# Substitutions in an antibody Fv against a WXG100 family type VII secretion target

The target is a WXG100 family type VII secretion target, with this sequence: MAMLGADVEALRNLGTRLTNGSTEIQNQKNQLSRALDGVEWRGNDADQFRNEWQSNHLPALERVARALEEAGKHASRNAQQQEDASRG

The starting Fv (heavy and light chains are numbered sequentially and prefixed H: and L:, while target residues have no prefix): VH: QVQLQQPGSELVRPGASVKLSCKASGYTITEFGVHWVKQRPGQGLEWIGNIEPLLGTTNYNEKFKRKATLTVDTSSNTAYMELSSLTSEDSAVYFCTVGDGLYWGQGTSVTVSS VL: DVVMTQTPLSLPVSLGDQASISCRSSQSVLFSNGNTYLHWYLQKPGQSPKLLIYKVSNRLSGVPDRFSGSGSGTDFTLKISRVEAEDLGVYFCSQDSYDPDTFGGGTKLEIK

This is the structural model for those sequences.
């Protein structure tokens, strides 16, 4: 798809913002996992939260991060393709 | 919770076409691009192409551009790959995968036999 | 096409050994956005590939910390510090920095 030059730069910027967003989610996910592993918190409430974290929250965060990475890479490839076409 | 359901096998004749399905559950198929991968026995993995379900945009490996057609039916949450003009070289297991390889279907074994 | 070459093709080990698998690309797989889209999968017989490591060194949640990935440019390594029975199977590297996405030929991790 051909785009105007300003649109190409906006698309590239969006791509960068999306991949950075993916990295932020992965970082927060990892930080929270380490915090949960490091806290001395036991009992039924703690077991329930750890189960929910492992079974639901981690997979959900991973899924969102992967979607953002994919969308960001797609946007960056599209911007690069438009730039390559204008050089021809 | 996310699952991609593929039929286990397809037996087809040379020269025919086959339409392989990949039904998503546990998520809405528009959340990821759908990629298809071929694996022949004793050989590695080959990327066939992808489809972005929201826009319908396809990108094909040149090797498969005249062999495969990718579509998505968002109302049934199902991606499809049609393989045309089948030959023995098309006998393989075909996987669908989403989330940059995070989720994979179990694969459909296609056997092209006279 | 970016050719991904894995060595060794077969890696016999005893349980508890360290294992090291090499993946080399025919050109740099550093993408223009600064990311290196080099990934590692494990495929067990009769199963689909399972993602282990994404973007060189990032372990997917649930993957044991005995798995580590490293490398840059064209040279990448997957290490398993102490092989367990569940680790046996065929390992593939892949790149999707450049079209078409490509995979290494695989490394079979098996018992001596």
């Amino acid at each position: 798809m051909a785009m105007l030059g300003a649109d190409v730069e906006a698309l590239r910027n969006l791509g960068t913002r999306l991949t950075n967003g993916s990295t932020e989610i992965q970082n927060q996910k990892n930080q929270l996992s380490r915090a949960l592993d490091g806290v001395e918190w036991r009992g039924n409430d703690a077991d329930q939260f750890r189960n929910e974290w492992q079974s639901n929250h981690l997979p959900a965060l991973e899924r969102v991060a992967r979607a953002l990475e994919e969308a960001g890479k797609h946007a960056s490839r599209n911007a690069q393709q438009q730039e390559d076409a204008s050089r021809g | 919770q996310v699952q991609l359901q593929q039929p286990g096998s397809e037996l087809v004749r040379p020269g025919a076409s086959v339409k392989l399905s990949c039904k998503a559950s546990g998520y809405t198929i528009t959340e990821f691009g759908v990629h298809w991968v071929k694996q022949r026995p004793g050989q590695g993995l080959e990327w066939i192409g992808n489809i972005e379900p929201l826009l319908g945009t396809t990108n094909y490996n040149e090797k498969f551009k005249r062999k495969a057609t990718l579509t998505v039916d968002t109302s049934s949450n199902t991606a499809y790959m049609e393989l045309s003009s089948l030959t023995s070289e098309d006998s393989a297991v075909y996987f669908c995968t989403v989330g940059d390889g995070l989720y994979w279907g179990q694969g459909t074994s296609v056997t092209v036999s006279s | 096409d970016v050719v991904m070459t894995q060595t060794p093709l077969s890696l016999p080990v005893s349980l508890g050994d360290q294992a090291s698998i090499s993946c080399r690309s025919s050109q740099s797989v550093l993408f223009s956005n600064g990311n290196t889209y080099l990934h590692w999968y494990l495929q067990k017989p009769g199963q689909s590939p399972k993602l282990l490591i994404y973007k060189v060194s990032n372990r997917l949640s649930g993957v044991p910390d005995r798995f580590s990935g490293s490398g840059s440019g064209t040279d990448f390594t997957l290490k398993i510090s102490r092989v367990e029975a569940e680790d046996l199977g065929v390992y593939f590297c892949s790149q999707d920095s450049y079209d078409p996405d490509t995979f290494g030929g695989g490394t079979k991790l098996e018992i001596k």

All structures and effects on binding described here are computed predictions, and none comes from an experiment.

## L:Ser61Trp

Predicted affinity is essentially unchanged by L:Ser61Trp. This CDR-L2 serine hydrogen bonds to the target's Lys29, whereas tryptophan gives up that bond and rests against Leu58. A polar contact seems to be traded for a hydrophobic one of similar value, and the starting design remains the baseline.

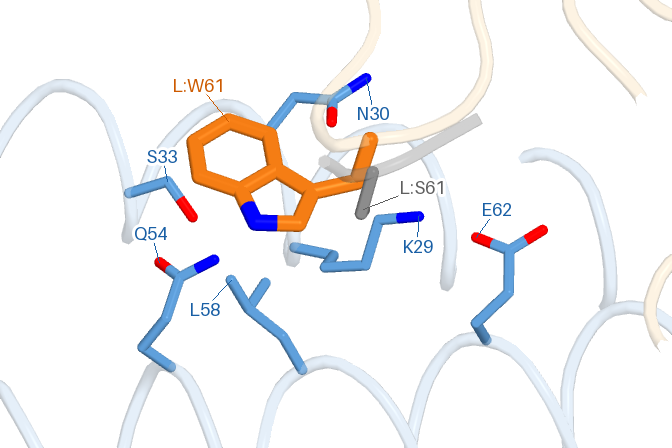
L:Ser61Trp, with the old side chain in gray, the new one in orange, and target residues including Lys29 and Leu58 in blue. Dashes in these pictures mark polar contacts in a single prediction; only those that persist from model to model count as bonds in the text.

## L:Asn35Lys

The calculation is indifferent to L:Asn35Lys in CDR-L1. Asparagine only grazes Thr19 and Glu69. The longer lysine lies along Thr19, hydrogen bonds to its backbone and to Thr23, and forms a salt bridge with Glu69. The cost of desolvating and ordering a flexible, charged side chain may cancel these gains. The substitution is not kept.

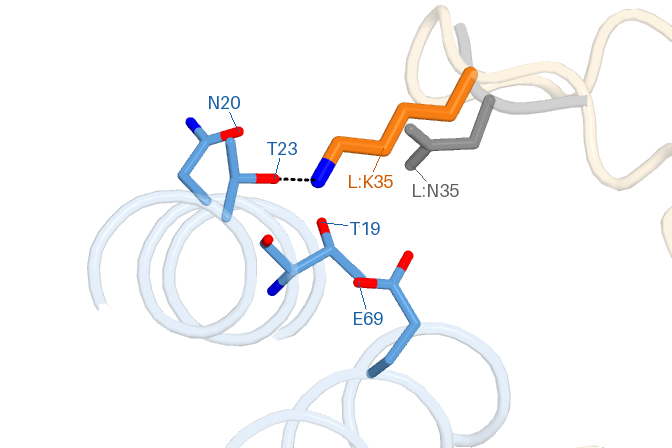
L:Asn35Lys beside the target's Thr19, Asn20, Thr23 and Glu69.

## L:Val29Leu

L:Val29Leu is predicted to be harmless, but brings no benefit. Neither side chain at this CDR-L1 position makes lasting contact with the target. Elsewhere, H:Asp100 gains salt bridges to Arg66 and Lys73, while Lys73 loses its contacts with L:Phe31 and the L:Asp96 backbone. These indirect shifts apparently balance, and the baseline stands.

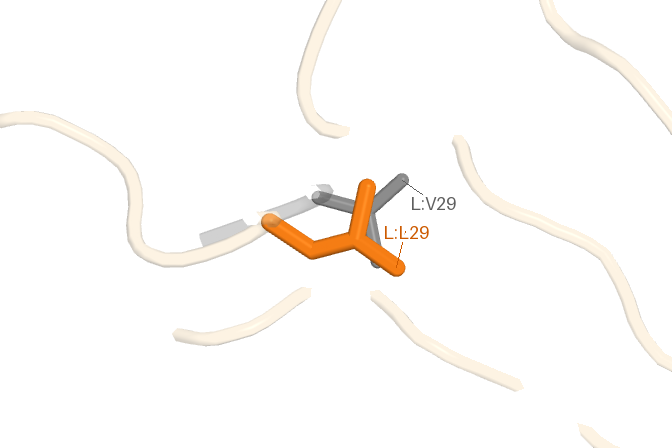
L:Val29Leu, with no target residue near enough to be shown.

## L:Asn33Ile/L:Asp96Gly

The modelled interface deteriorates with L:Asn33Ile/L:Asp96Gly. In CDR-L1, isoleucine loses the asparagine's marginal contacts with Thr19 and Ser76. In CDR-L3, glycine preserves the backbone hydrogen bonds to Lys73 and Arg77 but cannot replace the aspartate's salt bridge to Lys73.

New salt bridges from H:Asp100 to Arg66 and from L:Asp101 to Arg77 do not rescue the variant. Leaving Lys73 without a side-chain partner at L:96 is a plausible cause, but the effects of the two substitutions cannot be separated. Both are dropped.

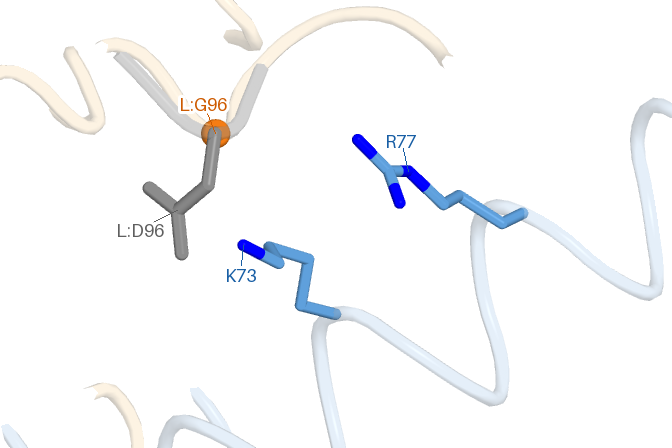
L:Asp96Gly with the target's Lys73 and Arg77.

## L:Phe31Gly

L:Phe31Gly leaves predicted affinity about where it is. The CDR-L1 phenylalanine lies against Lys73, Ser76 and Arg77, and glycine loses all of this. Backbone hydrogen bonds from L:Asp96 to Lys73 and from L:Ser97 to Arg77 also go, while H:Asp100 gains a salt bridge to Lys73. The ring may contribute less than its contacts suggest, although the baseline retains it.

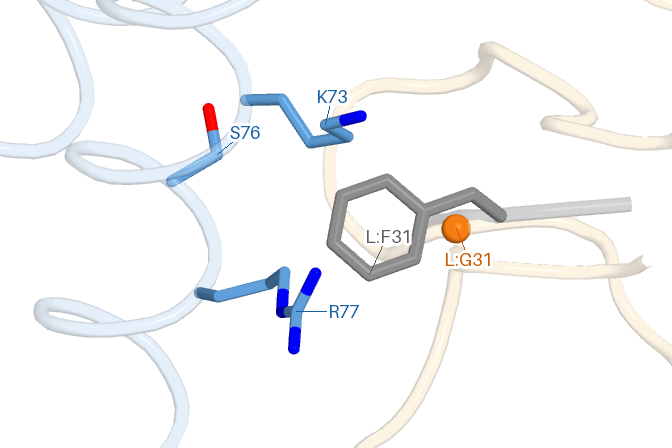
L:Phe31Gly next to Lys73, Ser76 and Arg77 of the target.

## L:Tyr37Met

L:Tyr37Met is expected to reduce affinity. This CDR-L1 tyrosine hydrogen bonds to Glu69 and sits against both Glu69 and Lys73, while methionine retains only the Lys73 contact. Methionine has neither a flat ring nor a side-chain donor for the carboxylate, which probably explains the loss. New H:Asp100 salt bridges to Arg66 and Lys73 do not make up for it, and tyrosine stays.

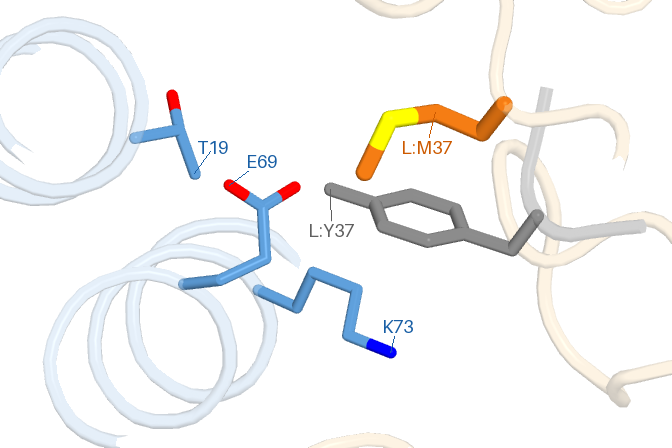
L:Tyr37Met with target residues Thr19, Glu69 and Lys73.

## H:Leu102Ala

Predicted affinity is higher with H:Leu102Ala. The CDR-H3 leucine touches Glu62 and Arg66, whereas alanine reaches only Arg66, and the backbone hydrogen bond from H:Asp100 to Arg66 disappears too. The contacts therefore do not explain the gain. One possibility is that a bulky hydrophobic group fits poorly between these charged side chains. This variant becomes the baseline.

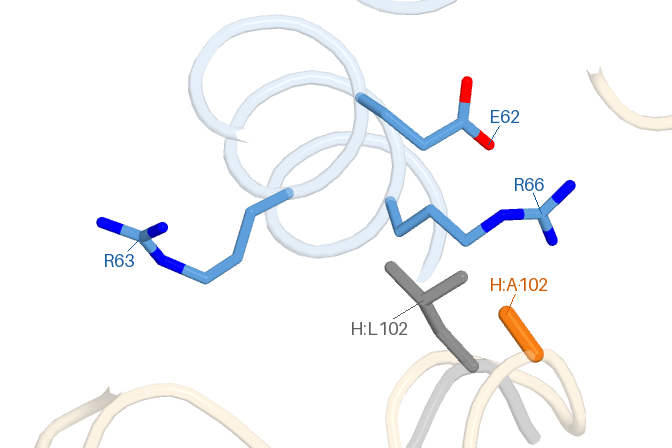
H:Leu102Ala facing the target's Glu62, Arg63 and Arg66.

## L:Asn35Lys on the H:Ala102 background

On the new baseline, L:Asn35Lys is predicted to be neutral. Lysine replaces the asparagine's glancing contacts with packing against Thr19 and a hydrogen bond to Thr23, this time without a salt bridge to Glu69. Reaching these threonines seems to be worth little, and asparagine is retained.

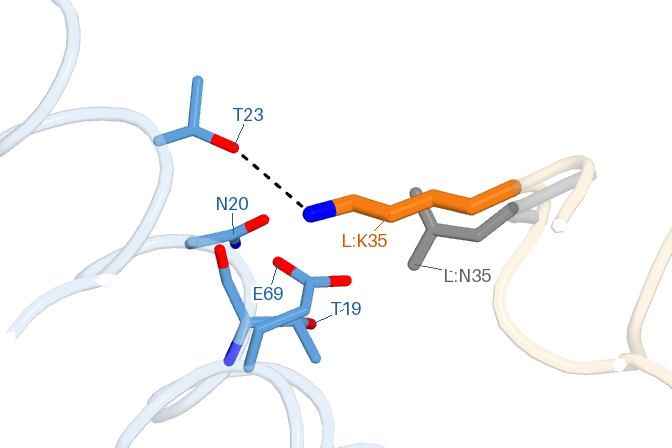
L:Asn35Lys and the nearby target residues Thr19, Asn20, Thr23 and Glu69.

## H:Glu52Leu

H:Glu52Leu is neither favored nor disfavored by the calculation. The CDR-H2 glutamate sits close to Glu70, where the two negative charges should repel. Leucine removes that pairing and touches His74, while H:His35 gains a hydrogen bond to Glu70 and L:Tyr54 loses contact with Arg66. Relieving the repulsion appears insufficient in itself, so the baseline is unchanged.

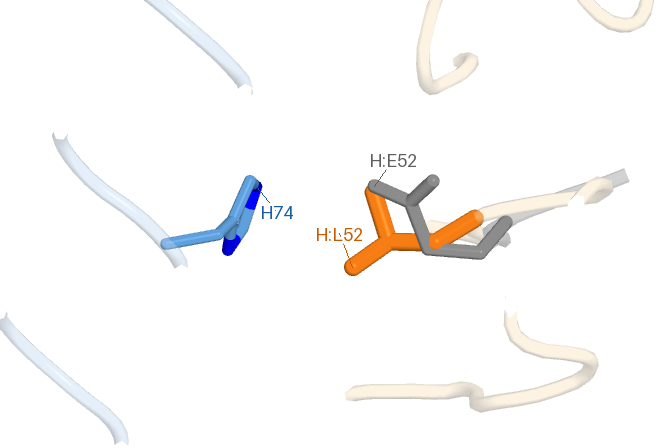
H:Glu52Leu alongside the target's His74.

## H:Phe32Tyr

H:Phe32Tyr is predicted to be harmful. Either ring at this CDR-H1 position nestles against Arg63, Arg66 and Ala67, and tyrosine adds a hydrogen bond to the Arg63 backbone. However, the neighboring H:Glu31 loses its salt bridge to Arg63. Accommodating the hydroxyl may disturb an arrangement worth more than the new bond. Phenylalanine stays.

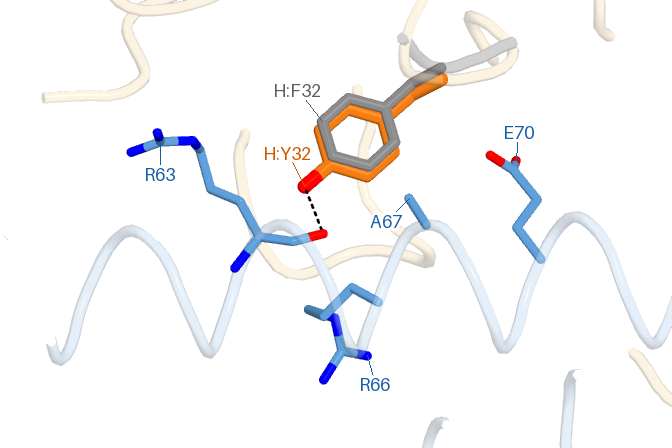
H:Phe32Tyr among the target's Arg63, Arg66, Ala67 and Glu70.

## H:Gly33Phe

The modelled interface improves with H:Gly33Phe. Glycine at this CDR-H1 position offers only a backbone hydrogen bond to Glu70. Phenylalanine preserves it and lays a ring against Glu70 and His74, probably covering helix surface that glycine leaves open.

Around it, H:His35 gains a hydrogen bond to Glu70, the H:Asp100 backbone regains its bond to Arg66, and H:Glu52 is no longer close to Glu70, although L:Tyr54 loses its Arg66 contact. H:Phe33 joins H:Ala102 in the baseline.

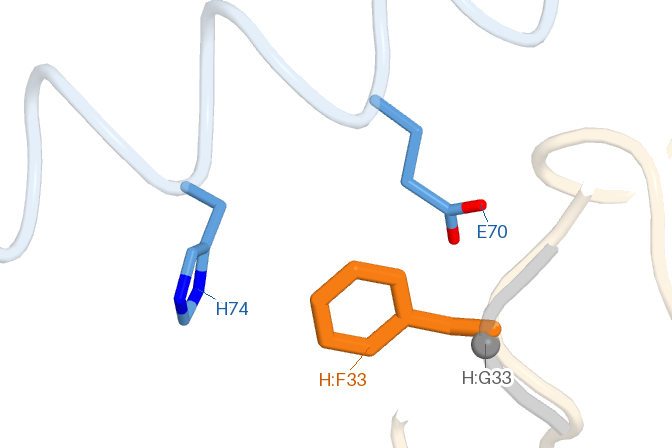
H:Gly33Phe with Glu70 and His74 of the target.

## L:Ser61Trp on the H:Phe33/H:Ala102 background

In this setting, L:Ser61Trp again makes no appreciable difference to predicted affinity. As before, the hydrogen bond to Lys29 gives way to a nonpolar contact with Leu58. The heavy-chain changes do not seem to alter that even trade, and tryptophan is not carried forward.

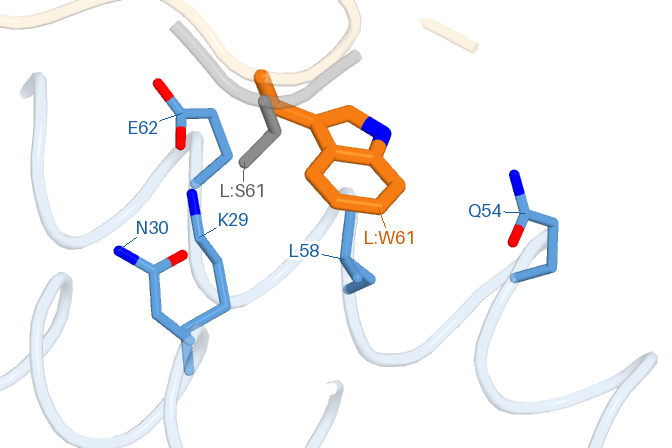
L:Ser61Trp near the target's Lys29, Asn30, Gln54, Leu58 and Glu62.

## L:Asn35Lys on the H:Phe33/H:Ala102 background

L:Asn35Lys comes out level with this baseline in the calculation. Lysine now merely leans on Thr19. Elsewhere, Lys73 gains contacts with L:Phe31 and the L:Asp96 backbone but loses its salt bridge to H:Asp100, and L:Ser32 loses a hydrogen bond to Gln80. The lysine's polar contacts vary from one background to the next, which suggests they are weak. It is again left out.

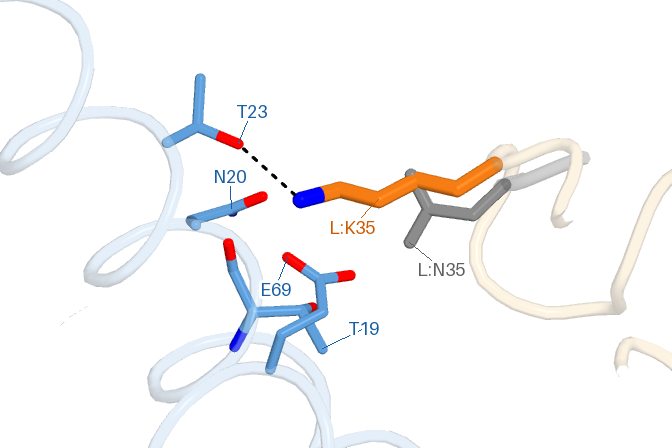
L:Asn35Lys shown with Thr19, Thr23 and Glu69 on the target.

## L:Phe31Tyr

No real change in affinity is expected from L:Phe31Tyr. In the current baseline, phenylalanine contacts Ser76 and Arg77. Tyrosine keeps only Ser76, and the hydrogen bond from L:Ser32 to Gln80 is lost. Together with the glycine variant, this points to a tolerant position. The baseline keeps phenylalanine.

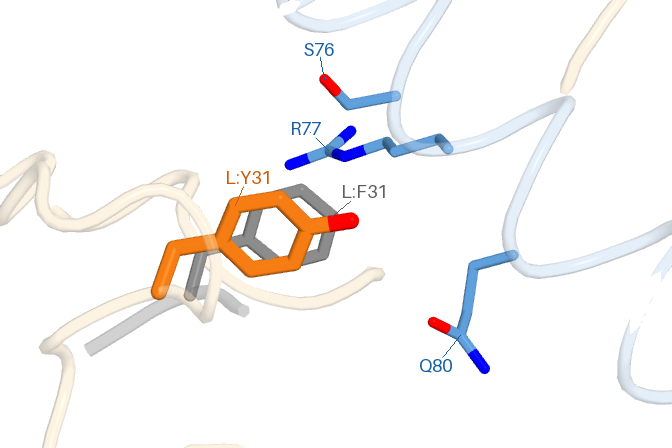
L:Phe31Tyr beside target residues Ser76, Arg77 and Gln80.

## H:Phe32Leu/H:Phe33Gly

Predicted affinity is lower with H:Phe32Leu/H:Phe33Gly. Leucine still touches Arg66 and Ala67 but no longer Arg63, which H:Tyr27 now contacts. Glycine keeps the backbone bond to Glu70 while giving up the packing against Glu70 and His74. H:Glu52 is again close to Glu70, and H:Asp100 loses its backbone bond to Arg66 and its salt bridge to Lys73.

Undoing the favorable H:Gly33Phe probably accounts for part of the decline, and the effect of leucine alone is unknown. Neither substitution is kept.

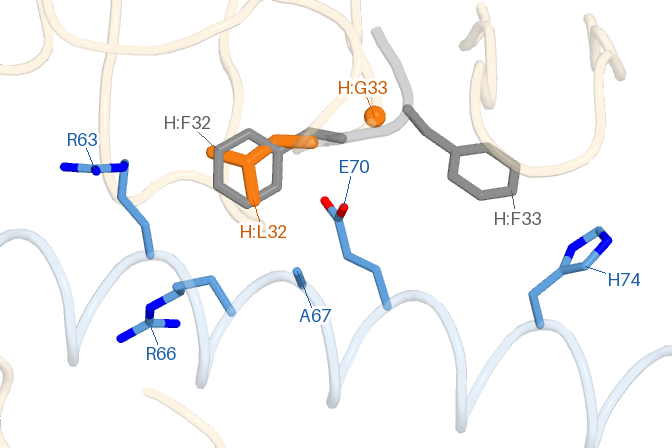
H:Phe32Leu/H:Phe33Gly with the target's Arg63, Arg66, Ala67, Glu70 and His74.

## L:Tyr37Trp/L:Ser61Gln

L:Tyr37Trp/L:Ser61Gln is favored by the calculation. Tryptophan keeps the hydrogen bond to Glu69 and the contact with Lys73, though not the tyrosine's packing against Glu69. Unlike methionine, it offers both a ring and a hydrogen-bond donor. Glutamine exchanges the serine's bond to Lys29 for contact with Leu58.

Elsewhere, L:Phe31 reaches Gln80, L:Asn33 hydrogen bonds to Ser76, and H:Asp100 settles against Glu70. A better-seated CDR-L1 could explain the gain, but neither substitution is tested alone, so the credit belongs to the pair. Both enter the baseline.

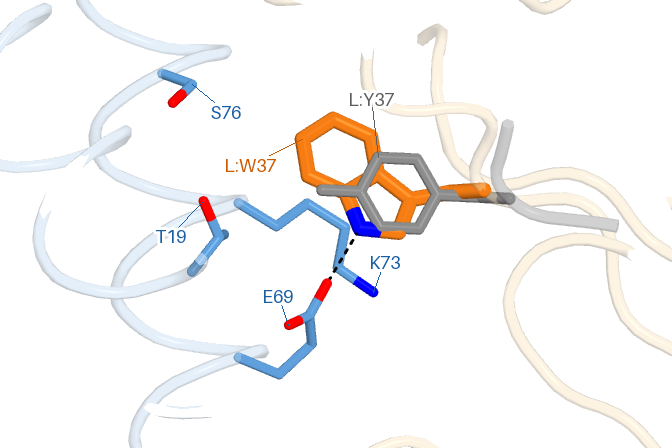
L:Tyr37Trp among Thr19, Glu69, Lys73 and Ser76 of the target.

## L:Asp96Ser

L:Asp96Ser is predicted to be harmless, with no clear gain. Serine replaces the salt bridge to Lys73 with a hydrogen bond, while still touching that lysine and keeping the backbone bond to Arg77. A neutral polar partner thus seems sufficient here. Aspartate remains in the baseline.

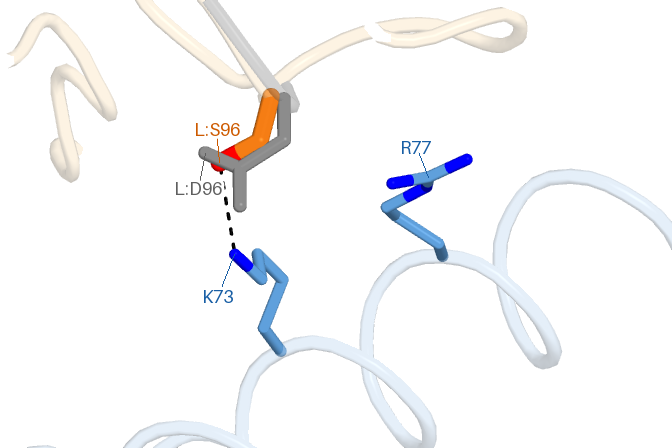
L:Asp96Ser next to the target's Lys73 and Arg77.

## The resulting design

The best design overall carries H:Gly33Phe/H:Leu102Ala/L:Tyr37Trp/L:Ser61Gln. The calculation favors it over the starting Fv by a wide margin, and its interface is modelled with confidence.

Its sequence is: VH: QVQLQQPGSELVRPGASVKLSCKASGYTITEFFVHWVKQRPGQGLEWIGNIEPLLGTTNYNEKFKRKATLTVDTSSNTAYMELSSLTSEDSAVYFCTVGDGAYWGQGTSVTVSS VL: DVVMTQTPLSLPVSLGDQASISCRSSQSVLFSNGNTWLHWYLQKPGQSPKLLIYKVSNRLQGVPDRFSGSGSGTDFTLKISRVEAEDLGVYFCSQDSYDPDTFGGGTKLEIK

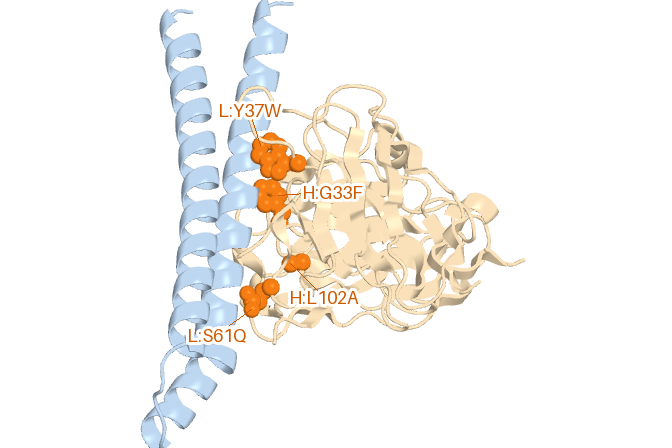
The whole final complex, with the target in pale blue, the binder in pale orange and the side chains that differ from the start as orange spheres.

## What this target wants from a binder

The predictions favor a binder that lays aromatic rings along the charged helical stretch from Arg63 to Arg77 and surrounds them with polar partners. On the heavy chain, that means phenylalanine at H:32 against Arg63, Arg66 and Ala67, and another at H:33 against Glu70 and His74. At H:102, the small alanine is preferred to leucine. On the light chain, L:37 appears to need a ring that can donate a hydrogen bond to Glu69 while contacting Lys73. The best combination seen pairs tryptophan there with glutamine at L:61.

In the final model, acidic side chains meet the target's basic ones: H:Glu31 pairs with Arg63, H:Asp100 with Arg66 and Lys73, L:Asp96 with Lys73, and L:Asp99 and L:Asp101 with Arg77. The target's Glu69 and Glu70 are met by L:Lys55 and H:His35, respectively. Of these binder positions only L:96 is varied, and serine does about as well there.

The calculation disfavors methionine at L:37 and tyrosine at H:32, as well as the pairs H:Phe32Leu/H:Phe33Gly and L:Asn33Ile/L:Asp96Gly. It is largely indifferent to the single substitutions tried at L:29, L:31, L:35, L:61 and H:52, even those that add contacts, so an extra hydrogen bond or salt bridge is not by itself a reason to expect higher affinity.